# An antibody Fv against a DUF4174 protein

The target is a DUF4174 domain-containing protein from Rhodobacterales, or possibly one domain of it: MSEFQWLKRPVVVFANSPADPRYVEQMQLINERLDVLADRDVVVITDTDPGARSAIRQKLRARDFMIVLISKEGTVVLRKPFPWDVRELSRSIDKLPLRQQEIRDRRDVLRR

The starting design is an antibody Fv: VH: EVQLQQSGPELVQPGASVKISCKTSGYTSTSFEIHWVKQSHGKSLEWIGGIYIGMAFTSYKQSFKDKATLTVDKSSSTAYMELNSLTSEDSAVYYCATRDGDYWGQGTLVTVSA VL: DILLTQSPAILSVSPGERVSFSCRASQSVENFIHWFQQRINGSPRLLIEYATLLDSGIPSRFSGSGSGTDFTLTINSVESEDIADYYCQQDDDYTYTFGSGTKLEIK

In silico complex, binder last:
């Protein structure tokens, strides 16, 4: 996790099994628009094994299906127990102050 | 843009049931959730439960599990809440809201006459 | 269940004053606290999510702070349109809990 601080925005998807229908739906939603997430420096992390008791699962208090978005500063900025589509993930990212600065910097280069 | 339009006010007798609708429009995602919130006159907001429209998964506050039933009609993008066995304590305004709280319906007044 | 206690129940201020709303959780909720405004006869409106993040379209005079158990919503300079009830909400326990609310009034 600390390896991503100031570089990436982790999207962490928790489930109690890779067969959880919410997990399957969430991964389908993510895989449909990976380009949108990549543009926002998102890295997708999955954890479908509660028995491993990973440090990230304990830190984020995931006990069932959960999607979590973490800012580049390392704070939780979205945590939901149902799937969250990429449009809504992007909206959550785009209101972040650092993201707004990135957008302004990109516009100064006049990209289209 | 996104709008949640709720069905109109209901005046009902004790012991009856009522079904409130929440029609979503302007929402381009095929997967979203609707939450239901109760507000009795002069009181705080109370979460009842939520339904994920994509796959009809539900979650309820324990105190509402035997009172409320959440359903969805995916083809019309309409969520429903049915309240059963009504008593005067169920008289309230009921709201539907999107999964992040950005959009709320206008509220549906339910009055249970004594 | 996590209990959210808001104090005081009523805040009376003059326009232009700074006002702060308190929300205390019965156990740590990290930063999983959100703030809502409800004007008279209106639906609730999201102001702040995750303790500090201002929602789109919300005036910059609103701010949020805190973590763990103690959270604060602040209006830097109150305007007449800010007269409303203010609620905190948490979602840490896979359910949602609202606080009791604080009413903002003009003196």
């Amino acid at each position: 996790m600390s390896e991503f601080q100031w570089l990436k925005r982790p999207v962490v998807v928790f489930a109690n099994s890779p067969a959880d229908p919410r997990y399957v739906e969430q991964m389908q939603l993510i895989n449909e628009r990976l380009d949108v997430l990549a543009d926002r420096d998102v890295v997708v992390i999955t954890d479908t094994d509660p028995g491993a008791r990973s440090a990230i699962r304990q830190k984020l208090r995931a006990r069932d299906f959960m999607i979590v978005l973490i800012s580049k500063e390392g704070t939780v900025v979205l945590r939901k127990p149902f799937p969250w589509d990429v449009r809504e993930l992007s909206r959550s990212i785009d209101k972040l102050p650092l993201r707004q600065q990135e957008i302004r910097d990109r516009r100064d280069v006049l990209r289209r | 843009e996104v709008q949640l339009q709720q069905s109109g006010p209901e005046l009902v007798q004790p012991g009856a049931s009522v079904k409130i609708s929440c029609k979503t429009s302007g929402y381009t995602s095929t997967s979203f959730e609707i939450h239901w919130v109760k507000q009795s006159h002069g009181k705080s907001l109370e979460w009842i439960g939520g339904i994920y429209i994509g796959m009809a998964f539900t979650s309820y506050k324990q105190s509402f599990k035997d009172k409320a039933t959440l359903t969805v009609d995916k083809s019309s993008s309409t969520a429903y809440m049915e309240l059963n066995s009504l008593t005067s304590e169920d008289s309230a305004v009921y709201y539907c809201a999107t999964r992040d709280g950005d959009y709320w319906g206008q509220g549906t007044l339910v009055t249970v006459s004594a | 269940d996590i209990l959210l206690t808001q104090s005081p129940a009523i805040l009376s201020v003059s326009p232009g004053e700074r006002v702060s709303f308190s929300c205390r959780a019965s156990q740590s909720v990290e930063n999983f606290i959100h703030w809502f405004q409800q004007r008279i006869n209106g639906s609730p409106r999201l102001l702040i999510e995750y303790a500090t993040l201002l929602d789109s379209g919300i005036p910059s005079r609103f701010s949020g702070s805190g973590s763990g158990t103690d959270f604060t919503l602040t209006i830097n300079s109150v305007e007449s349109e800010d007269i409303a009830d203010y609620y905190c909400q948490q979602d840490d326990d896979y359910t949602y809990t609202f606080g009791s609310g604080t009413k903002l009034e003009i003196k």

The site centers on a target strand, Val77 to Lys80, and the loop that follows, with Pro81, Phe82, Pro83, Trp84 and Asp85. Helices flank it, bringing Arg22 and Glu25 on one side and Arg87, Glu88, Arg91 and Lys95 on the other.

Every structure and binding verdict here comes from computation, not experiment. Numbering runs sequentially along each chain. A script chooses the mutations, and we compare each trial with the baseline, the best design so far.

## Around the target's Phe82 and Trp84

Trial 1 combines heavy-chain Y27G/F57L/R99K with light-chain Y50R. Heavy-chain Tyr27 hydrogen-bonds to target Glu88, Phe57 covers Pro21, Arg22 and Phe82, and Arg99 rests on Trp84. Light-chain Tyr50 lies along the strand, bonding to Arg79's backbone.

Predicted binding is sharply reduced. Heavy-chain Gly27 loses its hold, and Lys99 pairs with Glu88 but approaches the positive Arg91. Light-chain Arg50 keeps only Val77, so lost strand coverage may contribute.

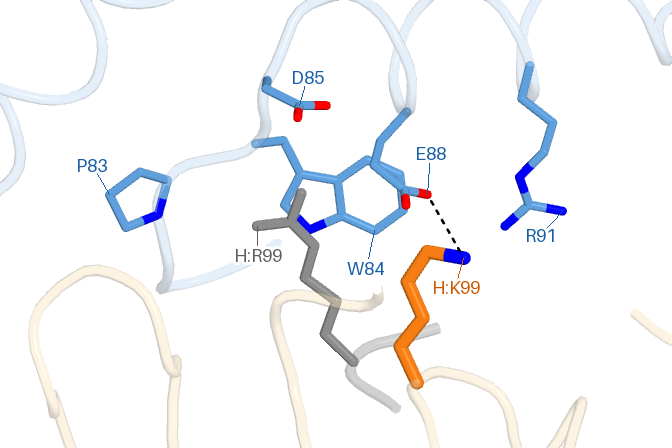
Heavy-chain R99K near target Trp84, Glu88 and Arg91, with the old side chain gray, the new one orange and the target blue. The close-ups each come from a single predicted structure, whose polar contacts are dashed; the text follows the consensus of the predictions, so the two can differ.

Trial 2 makes heavy-chain Y52F/D102N and light-chain E49D. Heavy-chain Tyr52 bonds to target Glu25 and packs against Phe82 and Pro83, while Asp102 grazes Arg91. Light-chain Glu49 forms a salt bridge with Lys95.

This design comes out far behind in the prediction. No reliable binding pose emerges, so these chemically modest changes leave no contacts to interpret.

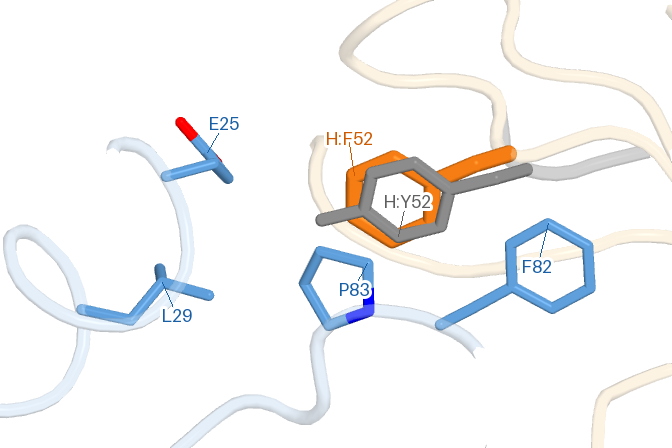
Heavy-chain Y52F with target Glu25, Phe82 and Pro83.

Trial 3 brings heavy-chain S31G/R99N and light-chain D91E. Heavy-chain Ser31 only brushes target Glu25, Leu29 and Asp85, and Arg99 sits on Trp84. The backbone of light-chain Asp91 bonds to Arg79.

Predicted binding is improved, and these mutations enter the baseline. Heavy-chain Gly31 bonds through its backbone to Asp85, while Asn99 keeps Trp84 and bonds to Glu88. Light-chain Glu91 makes little contact. Glycine plausibly allows a closer approach, and neutral asparagine may suit the mixed charges of target Glu88 and Arg91.

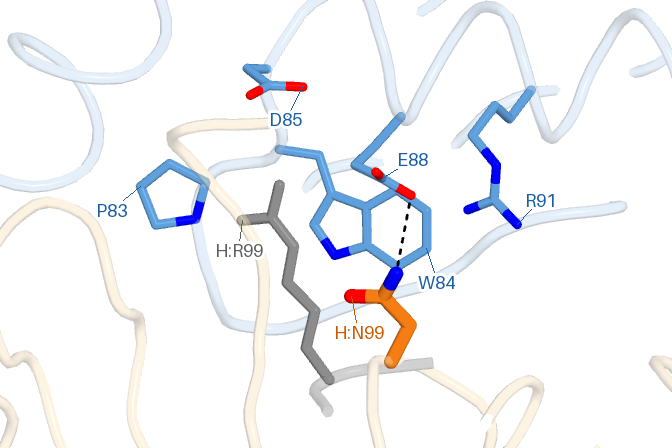
Heavy-chain R99N with target Trp84, Glu88 and Arg91.

## The target's strand and Lys95

Trial 4 is light-chain D93L/Y96R. Asp93 pairs with target Arg63, and Tyr96 hydrogen-bonds to Lys80.

The pair comes out ahead in the prediction and is carried forward. Light-chain Leu93 nestles against Met66, Arg79, Lys80 and Pro81, while Arg96 puts a positive charge near Lys80. Packing probably outweighs that repulsion, since even arginine and lysine offer hydrocarbon stems for a leucine to lean on.

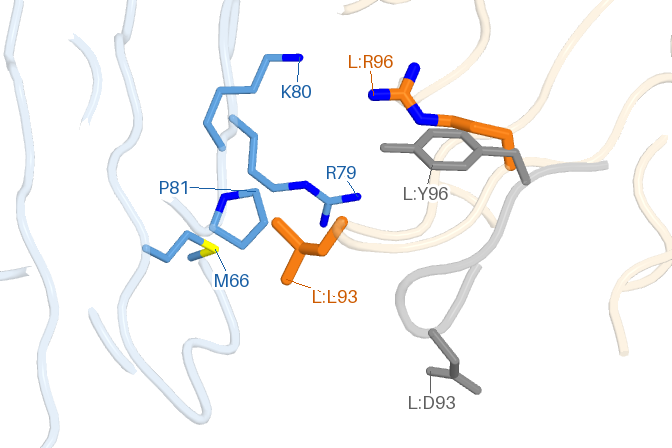
Light-chain D93L/Y96R with target Met66, Arg79, Lys80 and Pro81, the old binder laid onto the new pose.

Trial 5 pairs heavy-chain Y27R, at the tyrosine bonded to target Glu88, with light-chain L53Y, at a leucine touching Val77 and Leu96.

Predicted binding is essentially unchanged, so the baseline stays. Heavy-chain Arg27 pairs with Glu88 but nears Arg91, and light-chain Tyr53 adds Thr75 and Pro97. Repulsion and contacts lost elsewhere may cancel the gains.

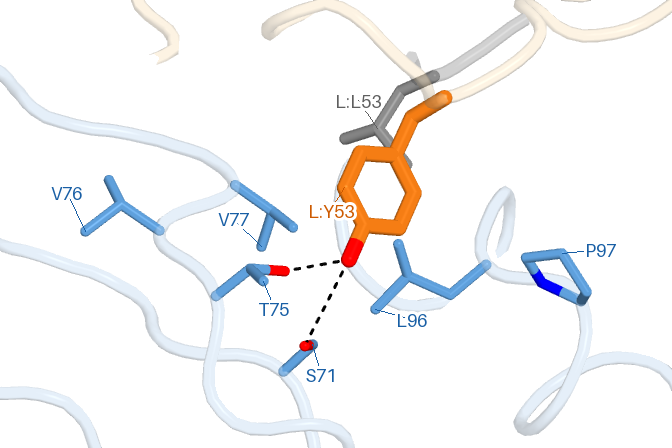
Light-chain L53Y with target Thr75, Val77, Leu96 and Pro97.

Trial 6 makes light-chain N31T/L93E/Y94F. Asn31 bonds to the backbone of target Val76, Leu93 occupies the patch by Met66, and Tyr94 touches Pro81 and Phe82.

The set is predicted to weaken binding. Light-chain Thr31 loses the bond, Phe94 keeps only Pro81, and Glu93 trades packing for a salt bridge with Arg63. An exposed ion pair may be poor payment for buried hydrophobic surface.

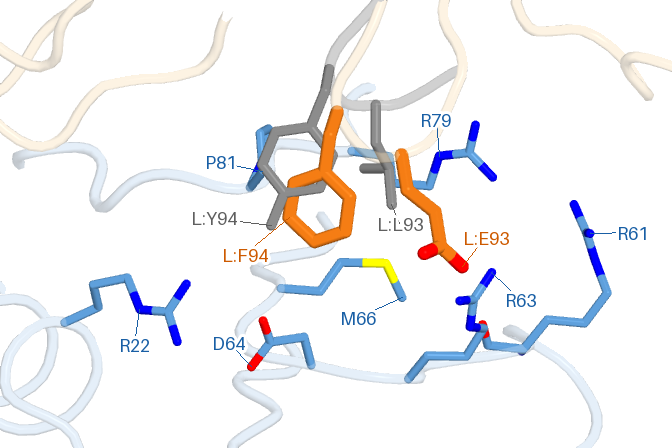
Light-chain L93E/Y94F with target Arg63, Met66, Arg79 and Pro81.

Trial 7 is light-chain E49D/D55I/R96Y. Glu49 and Asp55 both pair with target Lys95, and Arg96 sits near Lys80.

Predicted binding falls steeply. Light-chain Tyr96 regains its bond to Lys80, but Asp49 and Ile55 hardly reach Lys95. Leaving that lysine without its acidic partners is a likely cost, as aspartate is shorter than glutamate and isoleucine is uncharged.

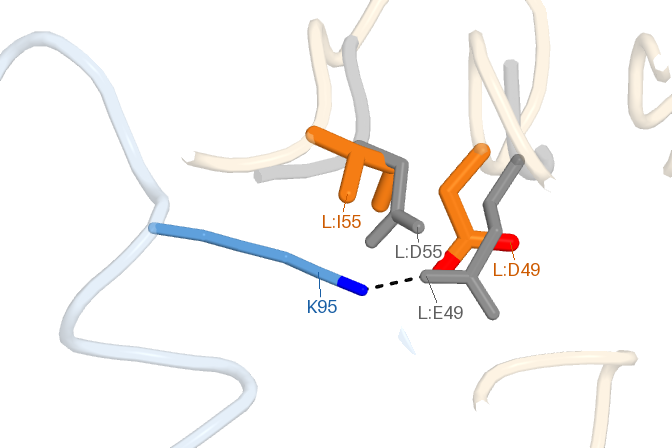
Light-chain E49D/D55I with target Lys95.

Trial 8 makes light-chain F32Y/L93R. Phe32 packs against target Val76 and Arg79, and Leu93 against the Met66 patch.

The prediction puts this design far behind. Light-chain Tyr32 bonds to Arg79 but leaves Val76. Arg93 bonds to the backbone of target Arg63 and Phe65, keeps only Pro81 of the patch, and approaches Arg22. Lost packing and repulsion could both contribute.

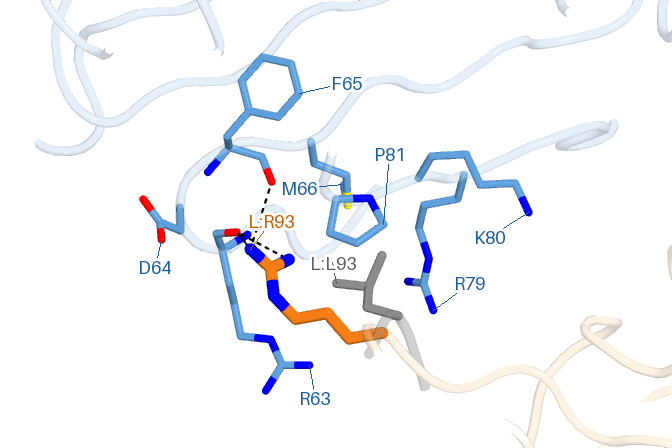
Light-chain L93R with target Arg63, Phe65, Met66 and Pro81.

## CDR-H2 and its neighbors

Trial 9 combines heavy-chain Y52S/D100N with light-chain L54R. Heavy-chain Tyr52 now packs on target Phe82 and Pro83 and bonds to the latter's backbone, while Asp100 pairs with Lys80. Light-chain Leu54 has no steady contact.

Predicted binding is reduced. Heavy-chain Ser52 keeps only Phe82, Asn100 turns the salt bridge into a hydrogen bond, and light-chain Arg54 skims Lys95. The lost charge may matter, as may vanished heavy-chain bonds to Arg87 and Glu88.

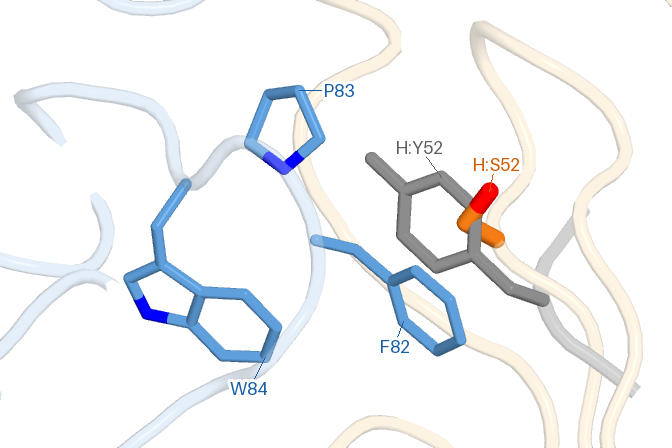
Heavy-chain Y52S with target Phe82, Pro83 and Trp84.

Trial 10 joins heavy-chain Y52H, again beside target Phe82 and Pro83, to light-chain E49Y/L53Y/L93I. Those light-chain residues touch Lys95, Val77 with Leu96, and the Met66 patch, respectively.

It comes out behind in the prediction. Heavy-chain His52 preserves the Pro83 bond, and light-chain Tyr53 again adds Thr75 and Pro97. However, light-chain Tyr49 merely packs on Lys95, and Ile93 misses Met66 and Lys80. Charge at 49 and shape at 93 are plausible explanations.

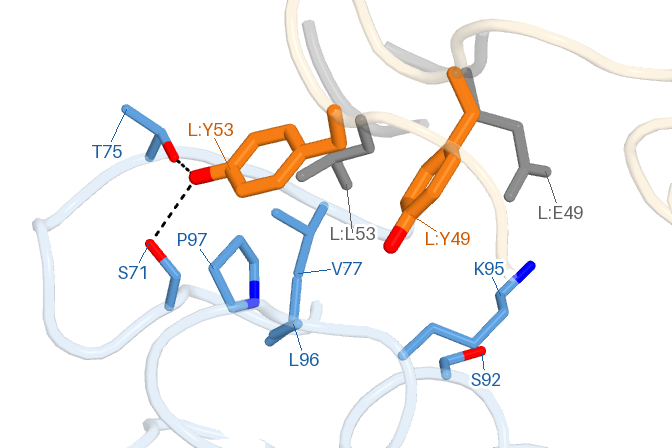
Light-chain E49Y/L53Y with target Thr75, Val77, Lys95, Leu96 and Pro97.

Trial 11 makes heavy-chain Y52D and light-chain F32Y/E91D. Heavy-chain Tyr52 holds target Phe82 and Pro83, light-chain Phe32 covers Val76 and Arg79, and light-chain Glu91 now forms a salt bridge with Arg79.

These mutations are predicted to weaken binding. Light-chain Tyr32 packs as before, but the shorter Asp91 loses the salt bridge. Heavy-chain Asp52 keeps only Phe82, where a charge may be costly to bury.

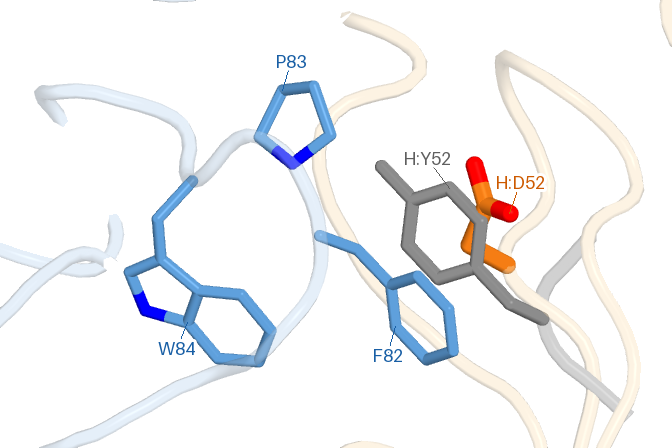
Heavy-chain Y52D with target Phe82, Pro83 and Trp84.

Trial 12 brings heavy-chain E33Y/F57I/N99Y and light-chain D55W. Heavy-chain Glu33 pairs with target Lys80 and touches Phe82 and Trp84, Phe57 touches Phe82, and Asn99 touches Trp84. Light-chain Asp55 pairs with Lys95.

The prediction is about level, and the baseline stays. The pose shifts, with heavy-chain Tyr33 on Phe82 and Tyr99 across Lys80, Pro81 and Phe82. Heavy-chain Ile57 and light-chain Trp55 make only glancing contact. New aromatic packing may offset the lost salt bridges.

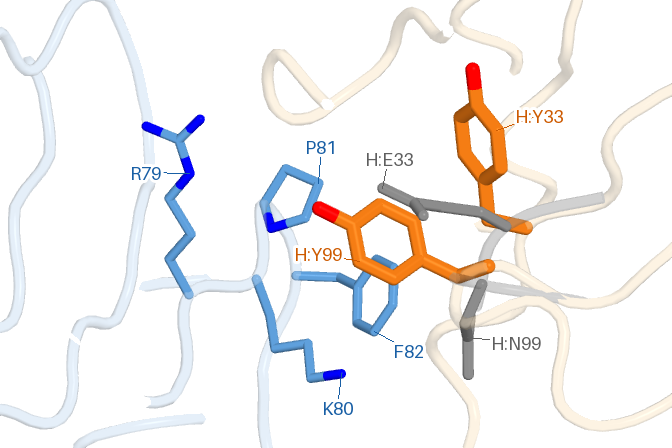
Heavy-chain E33Y/N99Y with target Arg79, Lys80, Pro81 and Phe82, the old binder laid onto the new pose.

## Target Arg87 and the Pro81 loop

Trial 13 combines heavy-chain T28I/F57D with light-chain Y50L/Y94R. Heavy-chain Thr28 bonds to target Arg87, and Phe57 touches Phe82. Light-chain Tyr50 lines the strand, and Tyr94 touches Pro81 and Phe82.

Predicted binding drops. Heavy-chain Asp57 and light-chain Arg94 keep their neighbors, but heavy-chain Ile28 lets go. Light-chain Leu50 retains only Val77, again suggesting that tyrosine's ring and hydroxyl suit this strand.

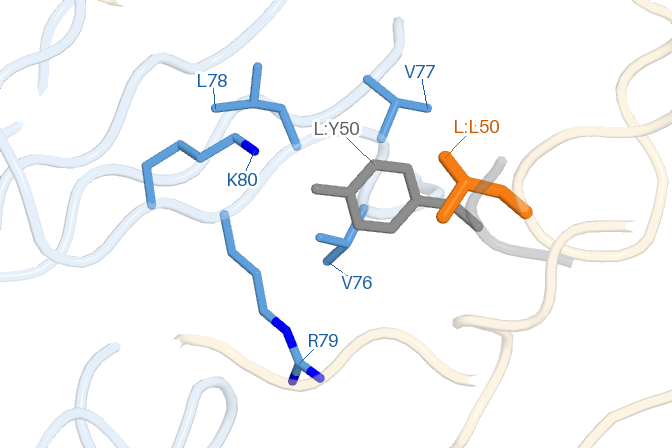
Light-chain Y50L with the target stretch from Val76 to Lys80.

Trial 14 makes heavy-chain T28M and light-chain D92P/Y94L. Heavy-chain Thr28 holds target Arg87, light-chain Asp92 grazes Arg79, and light-chain Tyr94 rests on Pro81 and Phe82.

The design falls behind in the prediction. The light-chain replacements keep similar contacts, while heavy-chain Met28 finds no steady partner. Losing threonine's hydroxyl may hurt, and proline could also constrain CDR-L3.

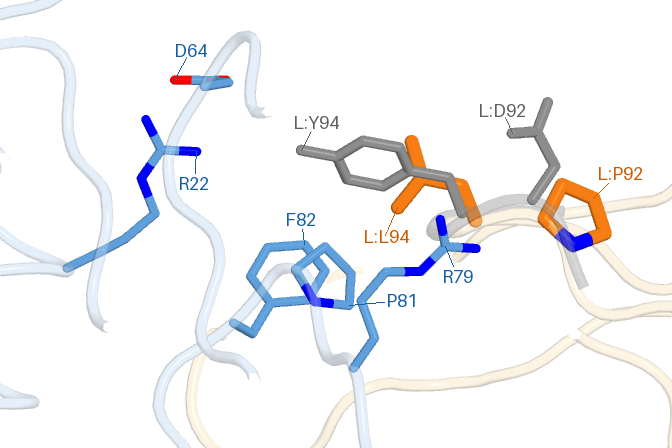
Light-chain D92P/Y94L with target Arg79, Pro81 and Phe82.

Trial 15 is heavy-chain F57Y/N99D/D100N with light-chain N31R. The heavy-chain residues contact target Phe82, Trp84 and Lys80, respectively, and light-chain Asn31 bonds to Val76.

Predicted binding is greatly reduced. Heavy-chain Tyr57 keeps Phe82, but Asp99 brings a negative charge near Glu88, and Asn100 gives up the Lys80 salt bridge. Light-chain Arg31 loses the Val76 bond. The CDR-H3 charge has probably moved from a welcoming spot to a repulsive one.

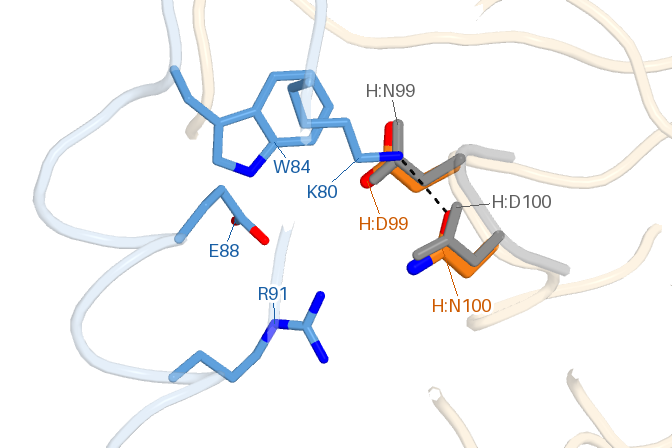
Heavy-chain N99D/D100N with target Lys80, Trp84, Glu88 and Arg91.

## Target Glu25, Asp85 and Glu88

Trial 16 combines heavy-chain F32Y/Y52S/M55L with light-chain Y94N. Heavy-chain Phe32 has no steady contact, Tyr52 holds target Phe82 and Pro83, and Met55 touches Arg22. Light-chain Tyr94 touches Pro81 and Phe82.

The combination is predicted to strengthen binding and becomes the baseline. Heavy-chain Tyr32 packs on Glu88, Ser52 on Phe82 and Leu55 on Glu25, while light-chain Asn94 stands clear. Heavy-chain Gly31 regains the Asp85 bonds it lost in trial 4, and Glu33 bonds to Trp84. Shedding bulk may let CDR-H1 settle, though Y52S also appeared in trial 9, so its effect cannot be judged alone.

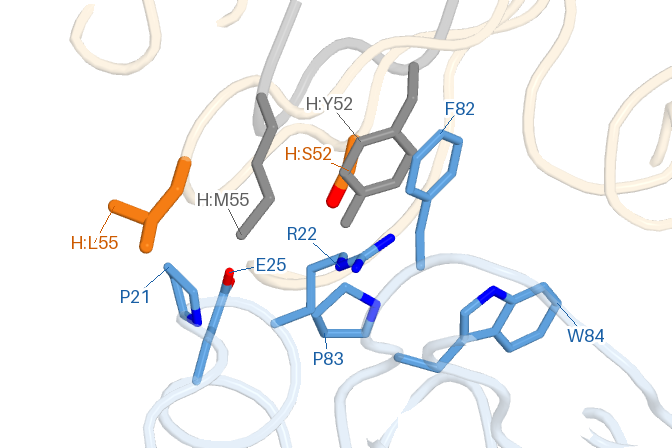
Heavy-chain Y52S/M55L with target Arg22, Glu25, Phe82 and Pro83.

Trial 17 makes heavy-chain G31Y and light-chain L53F/L54H/D92Q. Heavy-chain Gly31 bonds to target Asp85. Light-chain Leu53 touches Val77 and Leu96, Leu54 skims Lys95, and Asp92 now pairs with Arg79.

This comes out far behind in the prediction. Heavy-chain Tyr31 reaches Glu25 and Leu29 but loses the backbone-to-backbone bond with Asp85. Light-chain Phe53 adds Pro97, His54 stays peripheral, and Gln92 drops the salt bridge. The extra packing apparently cannot replace those polar contacts.

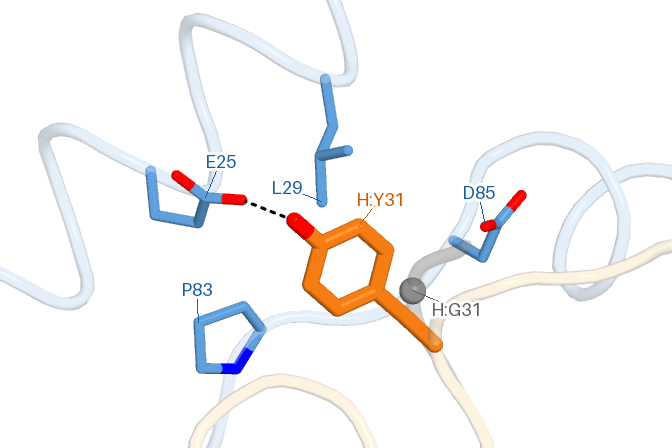
Heavy-chain G31Y with target Glu25, Leu29, Pro83 and Asp85.

Trial 18 is heavy-chain G31A/G54L. Gly31 bonds to target Asp85, and Gly54 lightly touches Glu25.

Predicted binding is much reduced. Heavy-chain Leu54 packs on Glu25, and Ala31 packs on Trp84 and Asp85 without the backbone bonds. Neighboring CDR-H1 contacts with Arg87 and Glu88 also disappear. Even a methyl group may crowd position 31, although the leucine could share the blame.

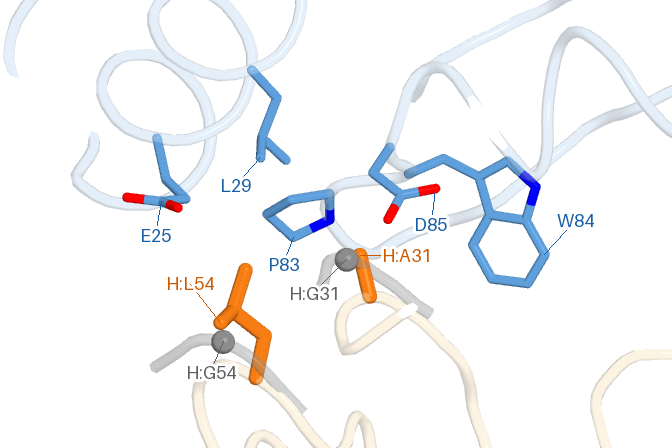
Heavy-chain G31A/G54L with target Glu25, Trp84 and Asp85.

## The whole interface

The overall best comes from trial 16, with a confidently modelled interface and predicted binding far ahead of the start. It carries heavy-chain S31G/F32Y/Y52S/M55L/R99N and light-chain D91E/D93L/Y94N/Y96R.

Here is its sequence: VH: EVQLQQSGPELVQPGASVKISCKTSGYTSTGYEIHWVKQSHGKSLEWIGGISIGLAFTSYKQSFKDKATLTVDKSSSTAYMELNSLTSEDSAVYYCATNDGDYWGQGTLVTVSA VL: DILLTQSPAILSVSPGERVSFSCRASQSVENFIHWFQQRINGSPRLLIEYATLLDSGIPSRFSGSGSGTDFTLTINSVESEDIADYYCQQEDLNTRTFGSGTKLEIK

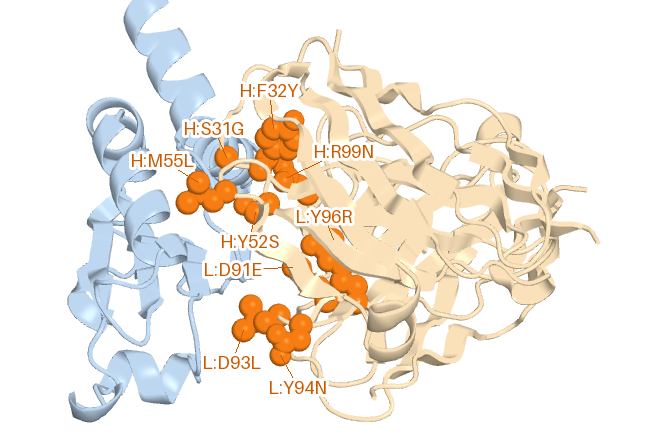
The whole final complex, with the target pale blue, the binder pale orange and side chains that differ from the start as orange spheres.

So what does this target want? Since mutations always arrive together, each preference remains an inference.

On the heavy chain, the predictions favor glycine at 31 against target Asp85, threonine at 28 for Arg87, and tyrosines at 27 and 32 by Glu88. They favor a neutral residue at 99 beside Trp84, with aspartate at 100 for Lys80. Position 52 can be small in the right company, with heavy-chain Phe57 covering target Phe82.

On the light chain, they favor asparagine at 31, phenylalanine at 32 and tyrosine at 50 along the strand, and leucine at 93 against target Met66 and Pro81. Acids at 49 and 55 suit Lys95, and acids at 91 and 92 suit Arg79 and Lys80.

The predictions argue against bulk at heavy-chain 31, charge at heavy-chain 99 or light-chain 93, and shortening or neutralizing the acids that reach the target's lysines and arginines without compensating contacts.